# An antibody interface on indole-3-glycerol phosphate synthase

An arginine in a surface loop, held between the antibody's heavy and light chains, marked the site studied on indole-3-glycerol phosphate synthase (trpC) from *Aeropyrum pernix*, an enzyme of tryptophan biosynthesis. All complexes described here were models, and all binding outcomes were predicted from them rather than measured.

Target sequence: MRDSFLQKAIASAKDRTSLLEEIAGNCSPKPGRPSLSSSIREWVYRVGGAVIAEYKRCSPSAGAISTLDPVSYVQATRDASAAYSVLTEPNWFCGSIELIPYFARYKPVLAKDFIVSETQIRIAACMGASAALLIMEALTPRELQELAAAASRYGVEVLVETPDASHAVEASRLAPGSIIGVNSRDLKTLRVDYEAMLREVSKAREQLPGEVILVAESGIDSPDKALKAFKAGAQAILVGTAFMKNPQLREKILAELLQIP

Starting antibody Fv: VH: EVQLVQSGAEVKKPGESLKISCKGSGYSFTEYWIEWVRQMPGKGLEWMGEIDPSDSYTKYEKNFKGQVTISADKSISTAYLQWSSLKASDTAMYYCARGTYWDLSPKYAFDIWGQGTLVTVSS VL: EIVLTQSPGTLSLSPGERATLSCRSSQSLLHDDSNTYLHWYQQKPGQAPRLLIYKVSNRDSGIPDRFSGSGSGTDFTLTISRLEPEDFAVYYCMQGTHYPLTFGGGTKVEIK

Structure prediction before any mutation:
Amino acid sequence: MRDSFLQKAIASAKDRTSLLEEIAGNCSPKPGRPSLSSSIREWVYRVGGAVIAEYKRCSPSAGAISTLDPVSYVQATRDASAAYSVLTEPNWFCGSIELIPYFARYKPVLAKDFIVSETQIRIAACMGASAALLIMEALTPRELQELAAAASRYGVEVLVETPDASHAVEASRLAPGSIIGVNSRDLKTLRVDYEAMLREVSKAREQLPGEVILVAESGIDSPDKALKAFKAGAQAILVGTAFMKNPQLREKILAELLQIP
Amino acid sequence: EVQLVQSGAEVKKPGESLKISCKGSGYSFTEYWIEWVRQMPGKGLEWMGEIDPSDSYTKYEKNFKGQVTISADKSISTAYLQWSSLKASDTAMYYCARGTYWDLSPKYAFDIWGQGTLVTVSS
Amino acid sequence: EIVLTQSPGTLSLSPGERATLSCRSSQSLLHDDSNTYLHWYQQKPGQAPRLLIYKVSNRDSGIPDRFSGSGSGTDFTLTISRLEPEDFAVYYCMQGTHYPLTFGGGTKVEIK
Repeated sequence: MRDSFLQKAIASAKDRTSLLEEIAGNCSPKPGRPSLSSSIREWVYRVGGAVIAEYKRCSPSAGAISTLDPVSYVQATRDASAAYSVLTEPNWFCGSIELIPYFARYKPVLAKDFIVSETQIRIAACMGASAALLIMEALTPRELQELAAAASRYGVEVLVETPDASHAVEASRLAPGSIIGVNSRDLKTLRVDYEAMLREVSKAREQLPGEVILVAESGIDSPDKALKAFKAGAQAILVGTAFMKNPQLREKILAELLQIP
Repeated sequence: EVQLVQSGAEVKKPGESLKISCKGSGYSFTEYWIEWVRQMPGKGLEWMGEIDPSDSYTKYEKNFKGQVTISADKSISTAYLQWSSLKASDTAMYYCARGTYWDLSPKYAFDIWGQGTLVTVSS
Repeated sequence: EIVLTQSPGTLSLSPGERATLSCRSSQSLLHDDSNTYLHWYQQKPGQAPRLLIYKVSNRDSGIPDRFSGSGSGTDFTLTISRLEPEDFAVYYCMQGTHYPLTFGGGTKVEIK
């Protein structure tokens, strides 16, 4: 029938692979890339939670989100951010693999794209990415395992994005050592269900070992929503459009965390 | 012309079952969502839930989940709202509406509405 | 759940007058895609609702230009620049950004 946004994005990512190889050639992963998981754990230890700031210029349903350039975004966000999530998908998010170096010099970078091949992971690491996104709903269990293994060979950590607690537990088994995300956005409708996400984070925290990093994704646009996500059991939050519109929101979140007894 | 035509008014007793219908015509039924909206007498509009007729993916408002069933038969371009056991508090007007998708205009709005089905539940 | 509060509940005006209807959301309606999915519907007595405005300010096909929408974040306005006899109805705002979808309580525009 009609293809979902996710199906269209996967198809586009497959088509883009040859172009990525042409642009990057046989590059090798940059040495000395910082650890995303270590940065998150450090922030959790120091202040009780970590913020991943997302740089996203466009979206599929809105087009342009912000004209803020990477240098200005970093200046506004780096002091209170554990890491950056950088959109590299060009067709709907106006992203590029070439954006990664602007952020990687300051913080660990998660390459945020529809990753379907190990070529994408290698090239992201060539540009300085510390981690790559794998979307569980986009991949078969075997594909998830194979891409996570490839990421390990390139020294790239994985954030596996999942829709709920049962998938979070399965993702942790299929890709041991990965960071696990719970997304409040319905990938079929693109609408947000923040309250369901909180419930699923809490369920996932109860079922997963304490050392597994949980990340709450999407729908976090206020300090109150950020604090509720941390209280539910997330170690990190990933915030996109709210930070693109108000970069200082991150400092407000930090201030709230420091005031918890 | 694009339209949604709903089944006629119903008068029922508490405990009875009911299935009301919403038939789409003049457009590709499986390319749009069907939304269900309740309007209690003299009250405003309440979203009940939605269905993608192409694959029967459904979402319910929490208070209607388990109280009604939303379904569709795409072979006859028809969506349904169903109760297994009606209550007097189910007395209301029920509308179906066509919901758009992220890549259609007007995005996420309900651009075509059925005429409504009045359901009266009384002893 | 997002609560949409419409004010006033009733607006009594004469034809030719300007109508201003308010919709306030309990939370920001800004989507991660940077759109705001706030819509306006008109319902006349005994009739189904009709879409007027989608995404804050876009008129649906066939809607007269005397209807306009504005606002951002949590505060939204529907304006009817010159009321016509057929505009006396109940107006509802709705948000489509967050599950569950929610409607405002409505503003009844009636003849003074």

Numbering runs sequentially along each chain, and antibody residues are labelled heavy or light.

That arginine, target Arg191, formed a salt bridge with heavy Glu50 and lay against light Tyr99 and Leu101. Nearby, CDR-H2 paired with target Asp186 and Lys188. CDR-H3 reached the target's N terminus, while CDR-L1 met the target loop around Ser61.

## The heavy-chain loops and CDR-L1

Trial 1 put tyrosine in place of heavy Glu31, arginine in place of light Gln27 and valine in place of light Leu30. Predicted binding was weaker. Originally, the heavy Glu31 backbone had hydrogen-bonded to target Arg2, and light Gln27 to target Lys225. An arginine facing that lysine might have been repelled, but the variant could not be placed reliably.

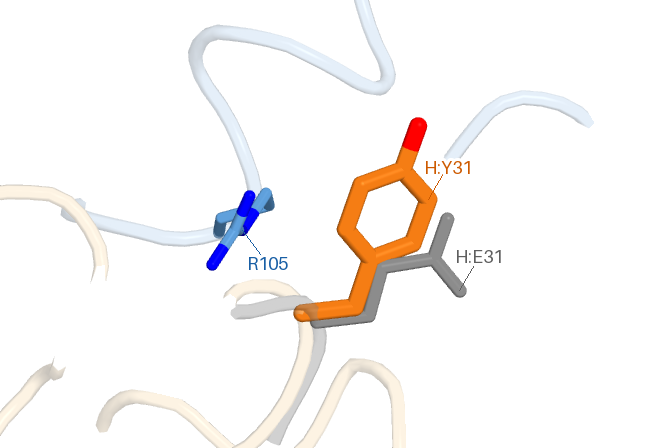
Tyrosine (orange) in place of heavy Glu31 (gray), with target Arg105 (blue) and the old binder laid onto the new pose. The close-ups each come from a single predicted structure, whose polar contacts are dashed; the text goes by what most predictions agree on, which may be fewer bonds.

Trial 2 introduced lysine in place of heavy Tyr57, glutamate in place of heavy Tyr108, aspartate in place of light His31 and methionine in place of light Ser34. It ranked about level with the start, which was retained. Heavy Lys57 and light Asp31 formed salt bridges with target Asp186 and Arg185, respectively. However, the pose shifted and heavy Trp102 left target Phe5, Pro60 and Leu190, so lost packing may have offset the new charge pairs.

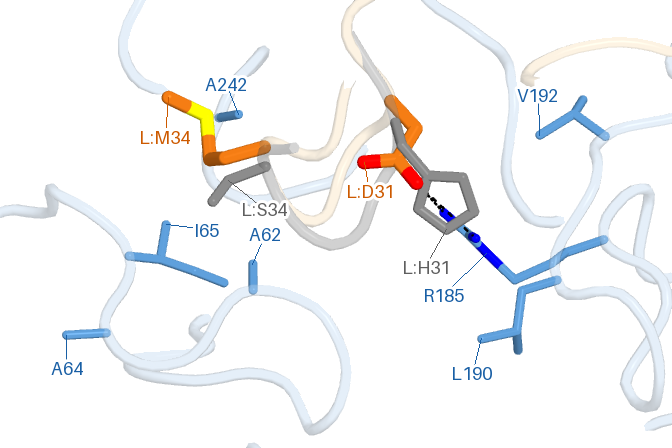
Aspartate and methionine in place of light His31 and Ser34, with target Ile65, Arg185 and Leu190.

Trial 3, with serine in place of heavy Glu31, phenylalanine in place of heavy Trp102 and tyrosine in place of light Leu30, probably ranked lower. The tryptophan had spanned target Phe5, Pro60, Ser61 and Leu190, a surface that a smaller ring might cover less well. No dependable pose emerged to test this reading.

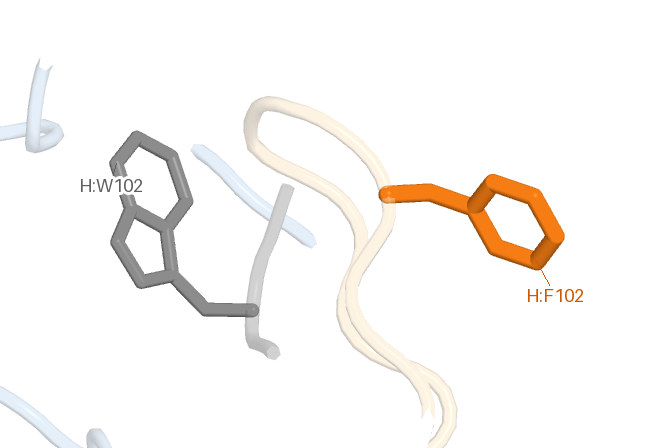
Phenylalanine in place of heavy Trp102, with the old binder laid onto the new pose.

## CDR-H3, CDR-L3 and the Arg191 loop

Trial 4 combined serine in place of heavy Glu31, glutamate in place of heavy Ser105, valine in place of light Leu30 and aspartate in place of light Thr97. Predicted binding was far stronger, making this the best design so far. The contacts did not explain the gain: heavy Glu105 and light Val30 had no lasting partner, heavy Ser31 only grazed target Arg2, and light Asp97 kept the existing backbone bond to target Val192. The new acids may have suited this lysine- and arginine-rich site through longer-range attraction.

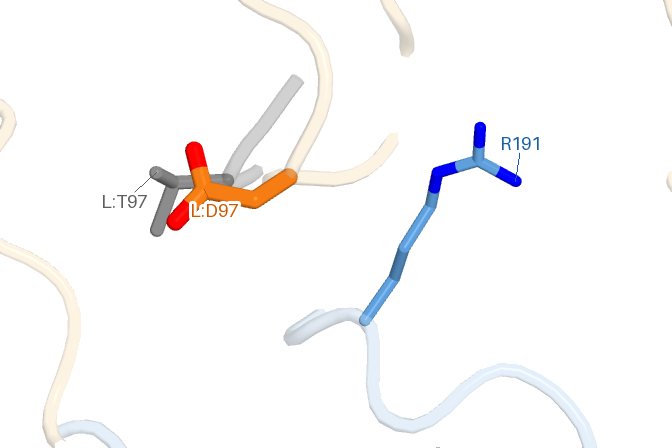
Aspartate in place of light Thr97, with target Arg191.

Trial 5 placed tyrosine in place of heavy Ser54 and serine in place of heavy Glu105, and ranked far below the trial 4 design. Neither replaced residue had held a steady contact, and the new pose was uncertain. Added bulk in CDR-H2 or lost charge in CDR-H3 could have been responsible.

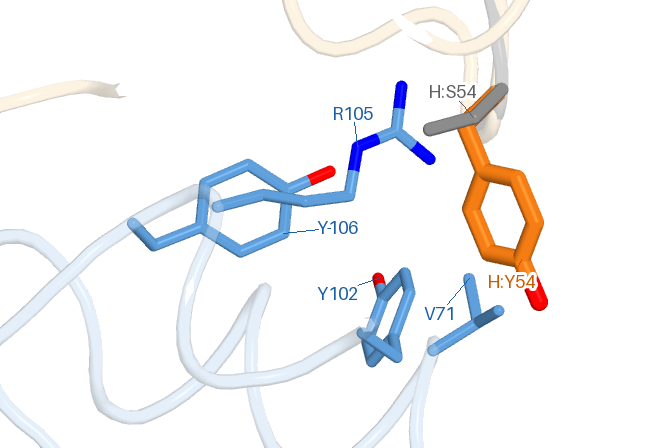
Tyrosine in place of heavy Ser54, with target Tyr102, Arg105 and Tyr106 and the old binder overlaid on the new pose.

In trial 6, tyrosine in place of heavy Leu104, serine in place of heavy Glu105 and serine in place of light Asp97 were together expected to hurt greatly. Heavy Leu104 had rested against target Arg2, while light Asp97 had bonded through its backbone, as serine also could. Without a trustworthy pose, the cause remained open.

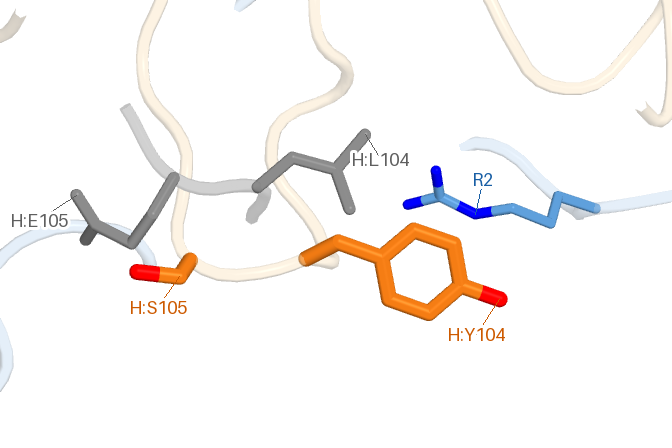
Tyrosine and serine in place of heavy Leu104 and Glu105, with target Arg2.

Trial 7 used serine in place of heavy Glu105, threonine in place of light Asp97 and tryptophan in place of light Tyr99. It was predicted to bind far more weakly, and its placement was unresolved. Light Tyr99 had hydrogen-bonded to target Thr189 and lain against Arg191 and Asp193, a fit that tryptophan might disrupt. Trials 5 to 7 all removed heavy Glu105, implicating that acid without isolating it.

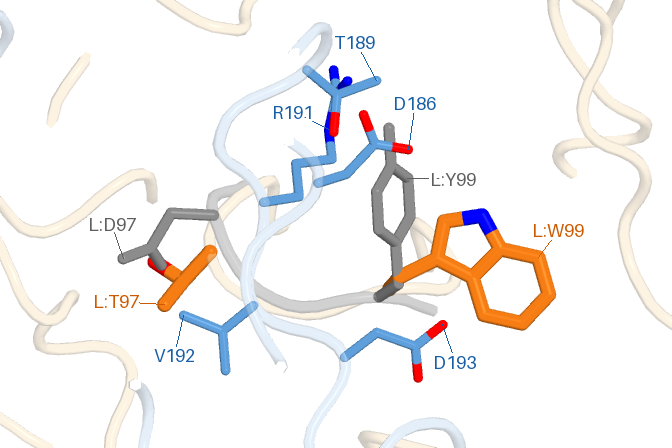
Tryptophan and threonine in place of light Tyr99 and Asp97, with target Thr189, Arg191, Val192 and Asp193.

Trial 8 brought serine in place of heavy Leu104, glutamate in place of heavy Lys107 and tyrosine in place of light Asp97. Predicted binding was essentially unchanged, so the trial 4 design stayed. The tyrosine hydrogen-bonded to target Arg185 and packed against Arg191 and Val192. Meanwhile, the heavy-chain mutations removed packing on target Arg2 and a hydrogen bond to the target Ser61 backbone, possibly cancelling a benefit.

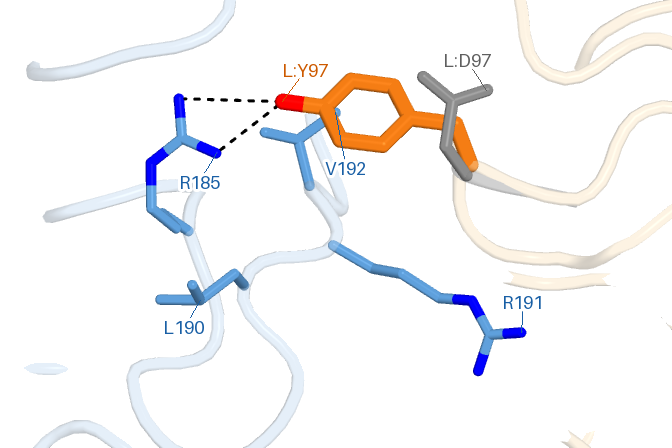
Tyrosine in place of light Asp97, with target Arg185, Arg191 and Val192.

Trial 9 paired aspartate in place of heavy Ser31 with tyrosine in place of light Asp97. It ranked higher and became the best design so far. Heavy Asp31, like the serine, only brushed target Arg2. Light Tyr97 kept the backbone bond to target Val192, packed against that residue and hydrogen-bonded to target Arg185 and the Leu190 backbone. A ring with a polar tip suited this mixed surface, making tyrosine the likelier contributor, though it was never tested alone.

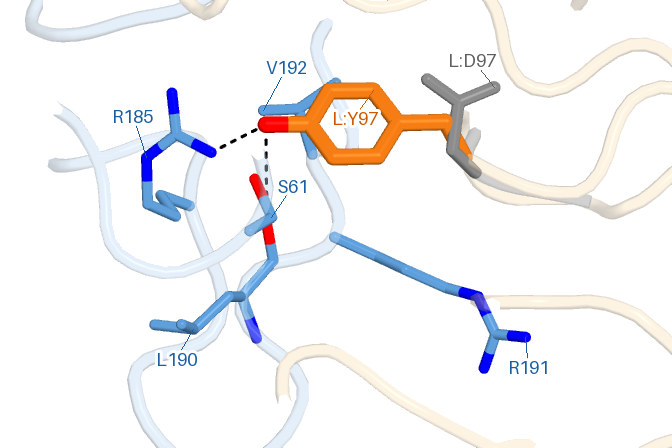
Tyrosine in place of light Asp97, with target Ser61, Arg185, Leu190 and Val192.

## CDR-L1 and the Ser61 loop

Trial 10 put glutamate in place of heavy Lys107, tyrosine in place of light His31 and glycine in place of light Ser34. Predicted binding was weaker than for the trial 9 design. Heavy Lys107's bond to the target Ser61 backbone disappeared, and light Tyr31 found no stable partner. Indirect losses may also have mattered: heavy Trp102 left target Pro60, and light Asp32 lost its salt bridge to target Lys56.

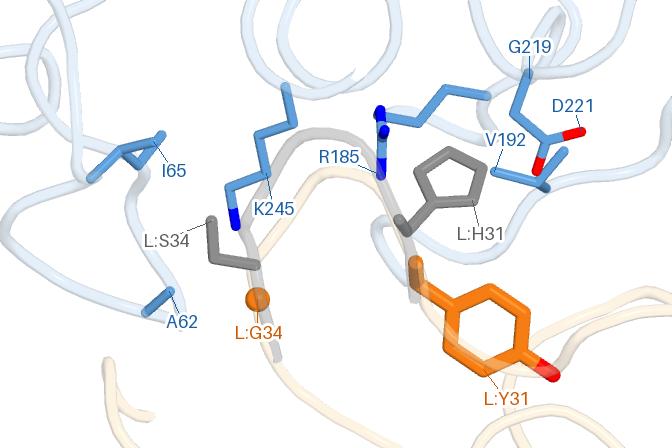
Tyrosine and glycine in place of light His31 and Ser34, with target Ala62, Arg185 and Lys245.

With glycine in place of light Ser34 and phenylalanine in place of light Asp60, trial 11 ranked about the same and was not carried forward. Light Gly34 only skimmed the target, and light position 60, in CDR-L2, made no steady contact in either form. New CDR-L1 hydrogen bonds to target Ser59 and Ser61 perhaps balanced the lost salt bridge to target Lys56.

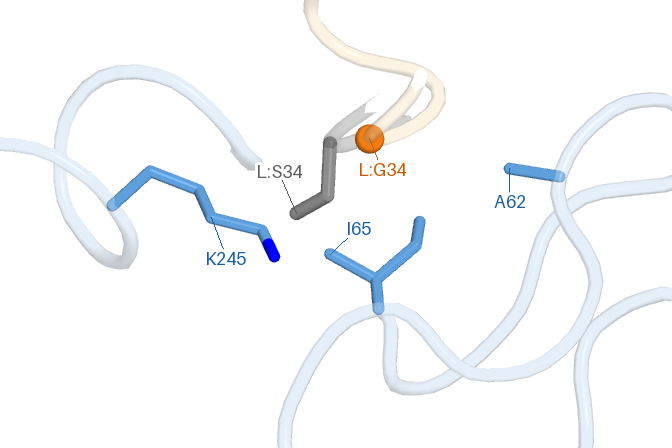
Glycine in place of light Ser34, with target Ala62, Ile65 and Lys245.

Trial 12 tested tyrosine in place of light His31 and glutamate in place of light Asp33. The pair was expected to hurt. Although the tyrosine hydrogen-bonded to target Arg185 and Thr241, the glutamate lost the aspartate's hold on target Ser61 and Ala62. Light Asp32 also traded its salt bridges with target Lys56 and Arg185 for pairing with Lys245, apparently a poor exchange.

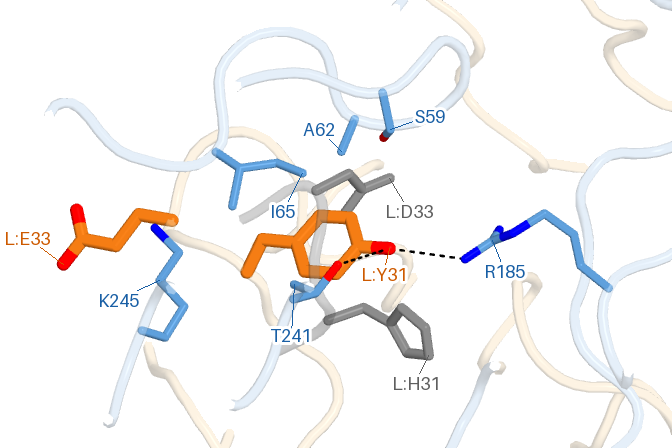
Tyrosine and glutamate in place of light His31 and Asp33, with target Arg185, Thr241 and Lys245 and the old binder overlaid on the new pose.

Trial 13 combined serine in place of heavy Leu104 with glutamate, phenylalanine, glutamate and glycine in place of light Val30, His31, Asp33 and Ser34, respectively. Predicted binding was probably weaker. Light Phe31 took over the contact with target Ser61 and Ala62, while light Glu33 barely reached the target. Light Asp32 again lost target Lys56 and Arg185, suggesting that a larger ring at light position 31 disturbed the loop's charge pairing.

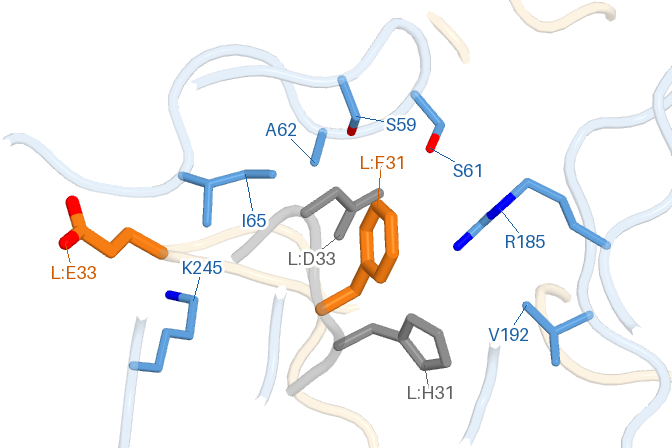
Phenylalanine and glutamate in place of light His31 and Asp33, with target Ser61, Ala62 and Arg185.

Trial 14 introduced glutamate in place of both light Val30 and Asp33, glycine in place of light Ser34, tyrosine in place of light Asn35 and phenylalanine in place of light Asp60. It was predicted to bind more tightly and became the best design so far. With light His31 retained, light Glu33 formed salt bridges with target Lys56 and Arg185 and hydrogen-bonded to Ser59, replacing light Asp32 as the lysine's partner. Light Tyr35 covered target Ser61 and Ala62, and the light Glu30 backbone bonded to target Lys245. Because light Gly34 and Phe60 had been neutral together, the other mutations seemed likelier sources of the gain, although the value of light Glu33's longer reach apparently depended on its neighbours.

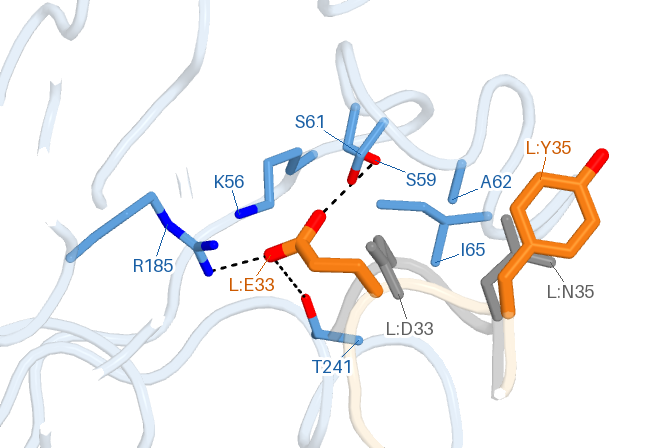
Glutamate and tyrosine in place of light Asp33 and Asn35, with target Lys56, Ser59, Ser61, Ala62 and Arg185.

## The heavy chain and the target's N terminus

Trial 15, with aspartate in place of heavy Ser54 and serine in place of heavy Glu105, probably ranked lower. The aspartate touched target Met1 as before, and heavy position 105 still lacked a steady partner. Heavy Asp31 gained a salt bridge to target Arg2 as heavy Asp103 lost its own, while heavy Trp102 and light Tyr35 lost packing on target Ser61. These losses may have outweighed the new N-terminal contacts.

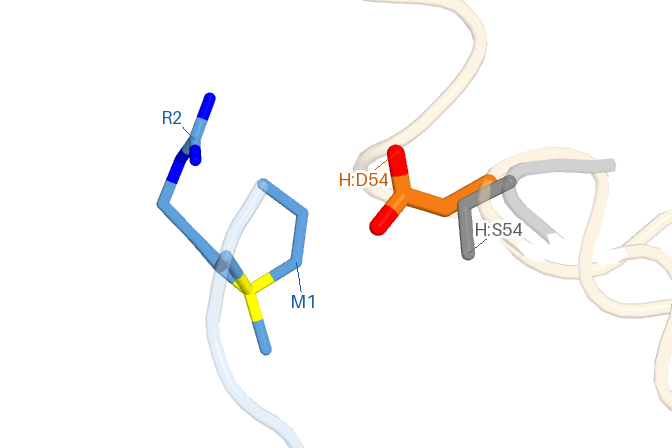
Aspartate in place of heavy Ser54, with target Met1 and Arg2.

## The interface as a whole

The best design overall came from trial 14, built on trials 4 and 9. It ranked far above the start and had a confidently modelled interface.

Final sequence: VH: EVQLVQSGAEVKKPGESLKISCKGSGYSFTDYWIEWVRQMPGKGLEWMGEIDPSDSYTKYEKNFKGQVTISADKSISTAYLQWSSLKASDTAMYYCARGTYWDLEPKYAFDIWGQGTLVTVSS VL: EIVLTQSPGTLSLSPGERATLSCRSSQSLEHDEGYTYLHWYQQKPGQAPRLLIYKVSNRFSGIPDRFSGSGSGTDFTLTISRLEPEDFAVYYCMQGYHYPLTFGGGTKVEIK

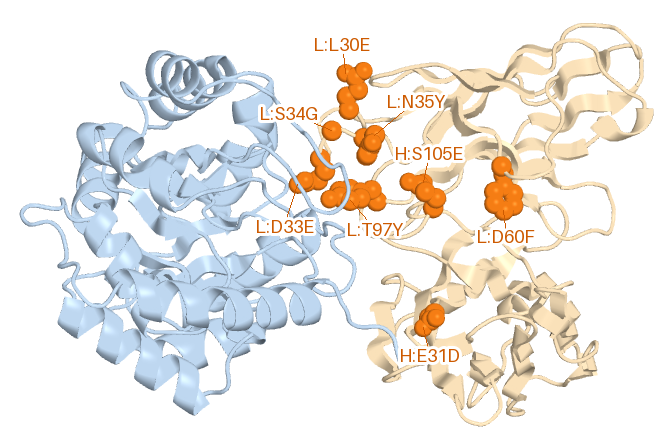
The final complex, with the target pale blue, the binder pale orange and side chains that differ from the start as orange spheres.

The predictions favored acids facing the target's basic residues: heavy Glu50 at Arg191, heavy Asp52 and Asp55 at Lys188, heavy Asp103 at Arg2 and Lys8, and light Glu33 at Lys56 and Arg185. Heavy Lys59 supplied the opposite charge for target Asp186. They also favored aromatic packing, with heavy Trp102 and light Tyr35 on the target's Ser61 loop, and hydrogen-bonding tyrosines at heavy 57 and 108 and light 97 and 99 along its Arg191 loop.

The predictions disfavored tyrosine or phenylalanine in place of light His31, and serine in place of heavy Glu105, despite that acid's lack of steady contact. Since every trial combined mutations, these preferences were inferred, and were best supported where they recurred in different combinations.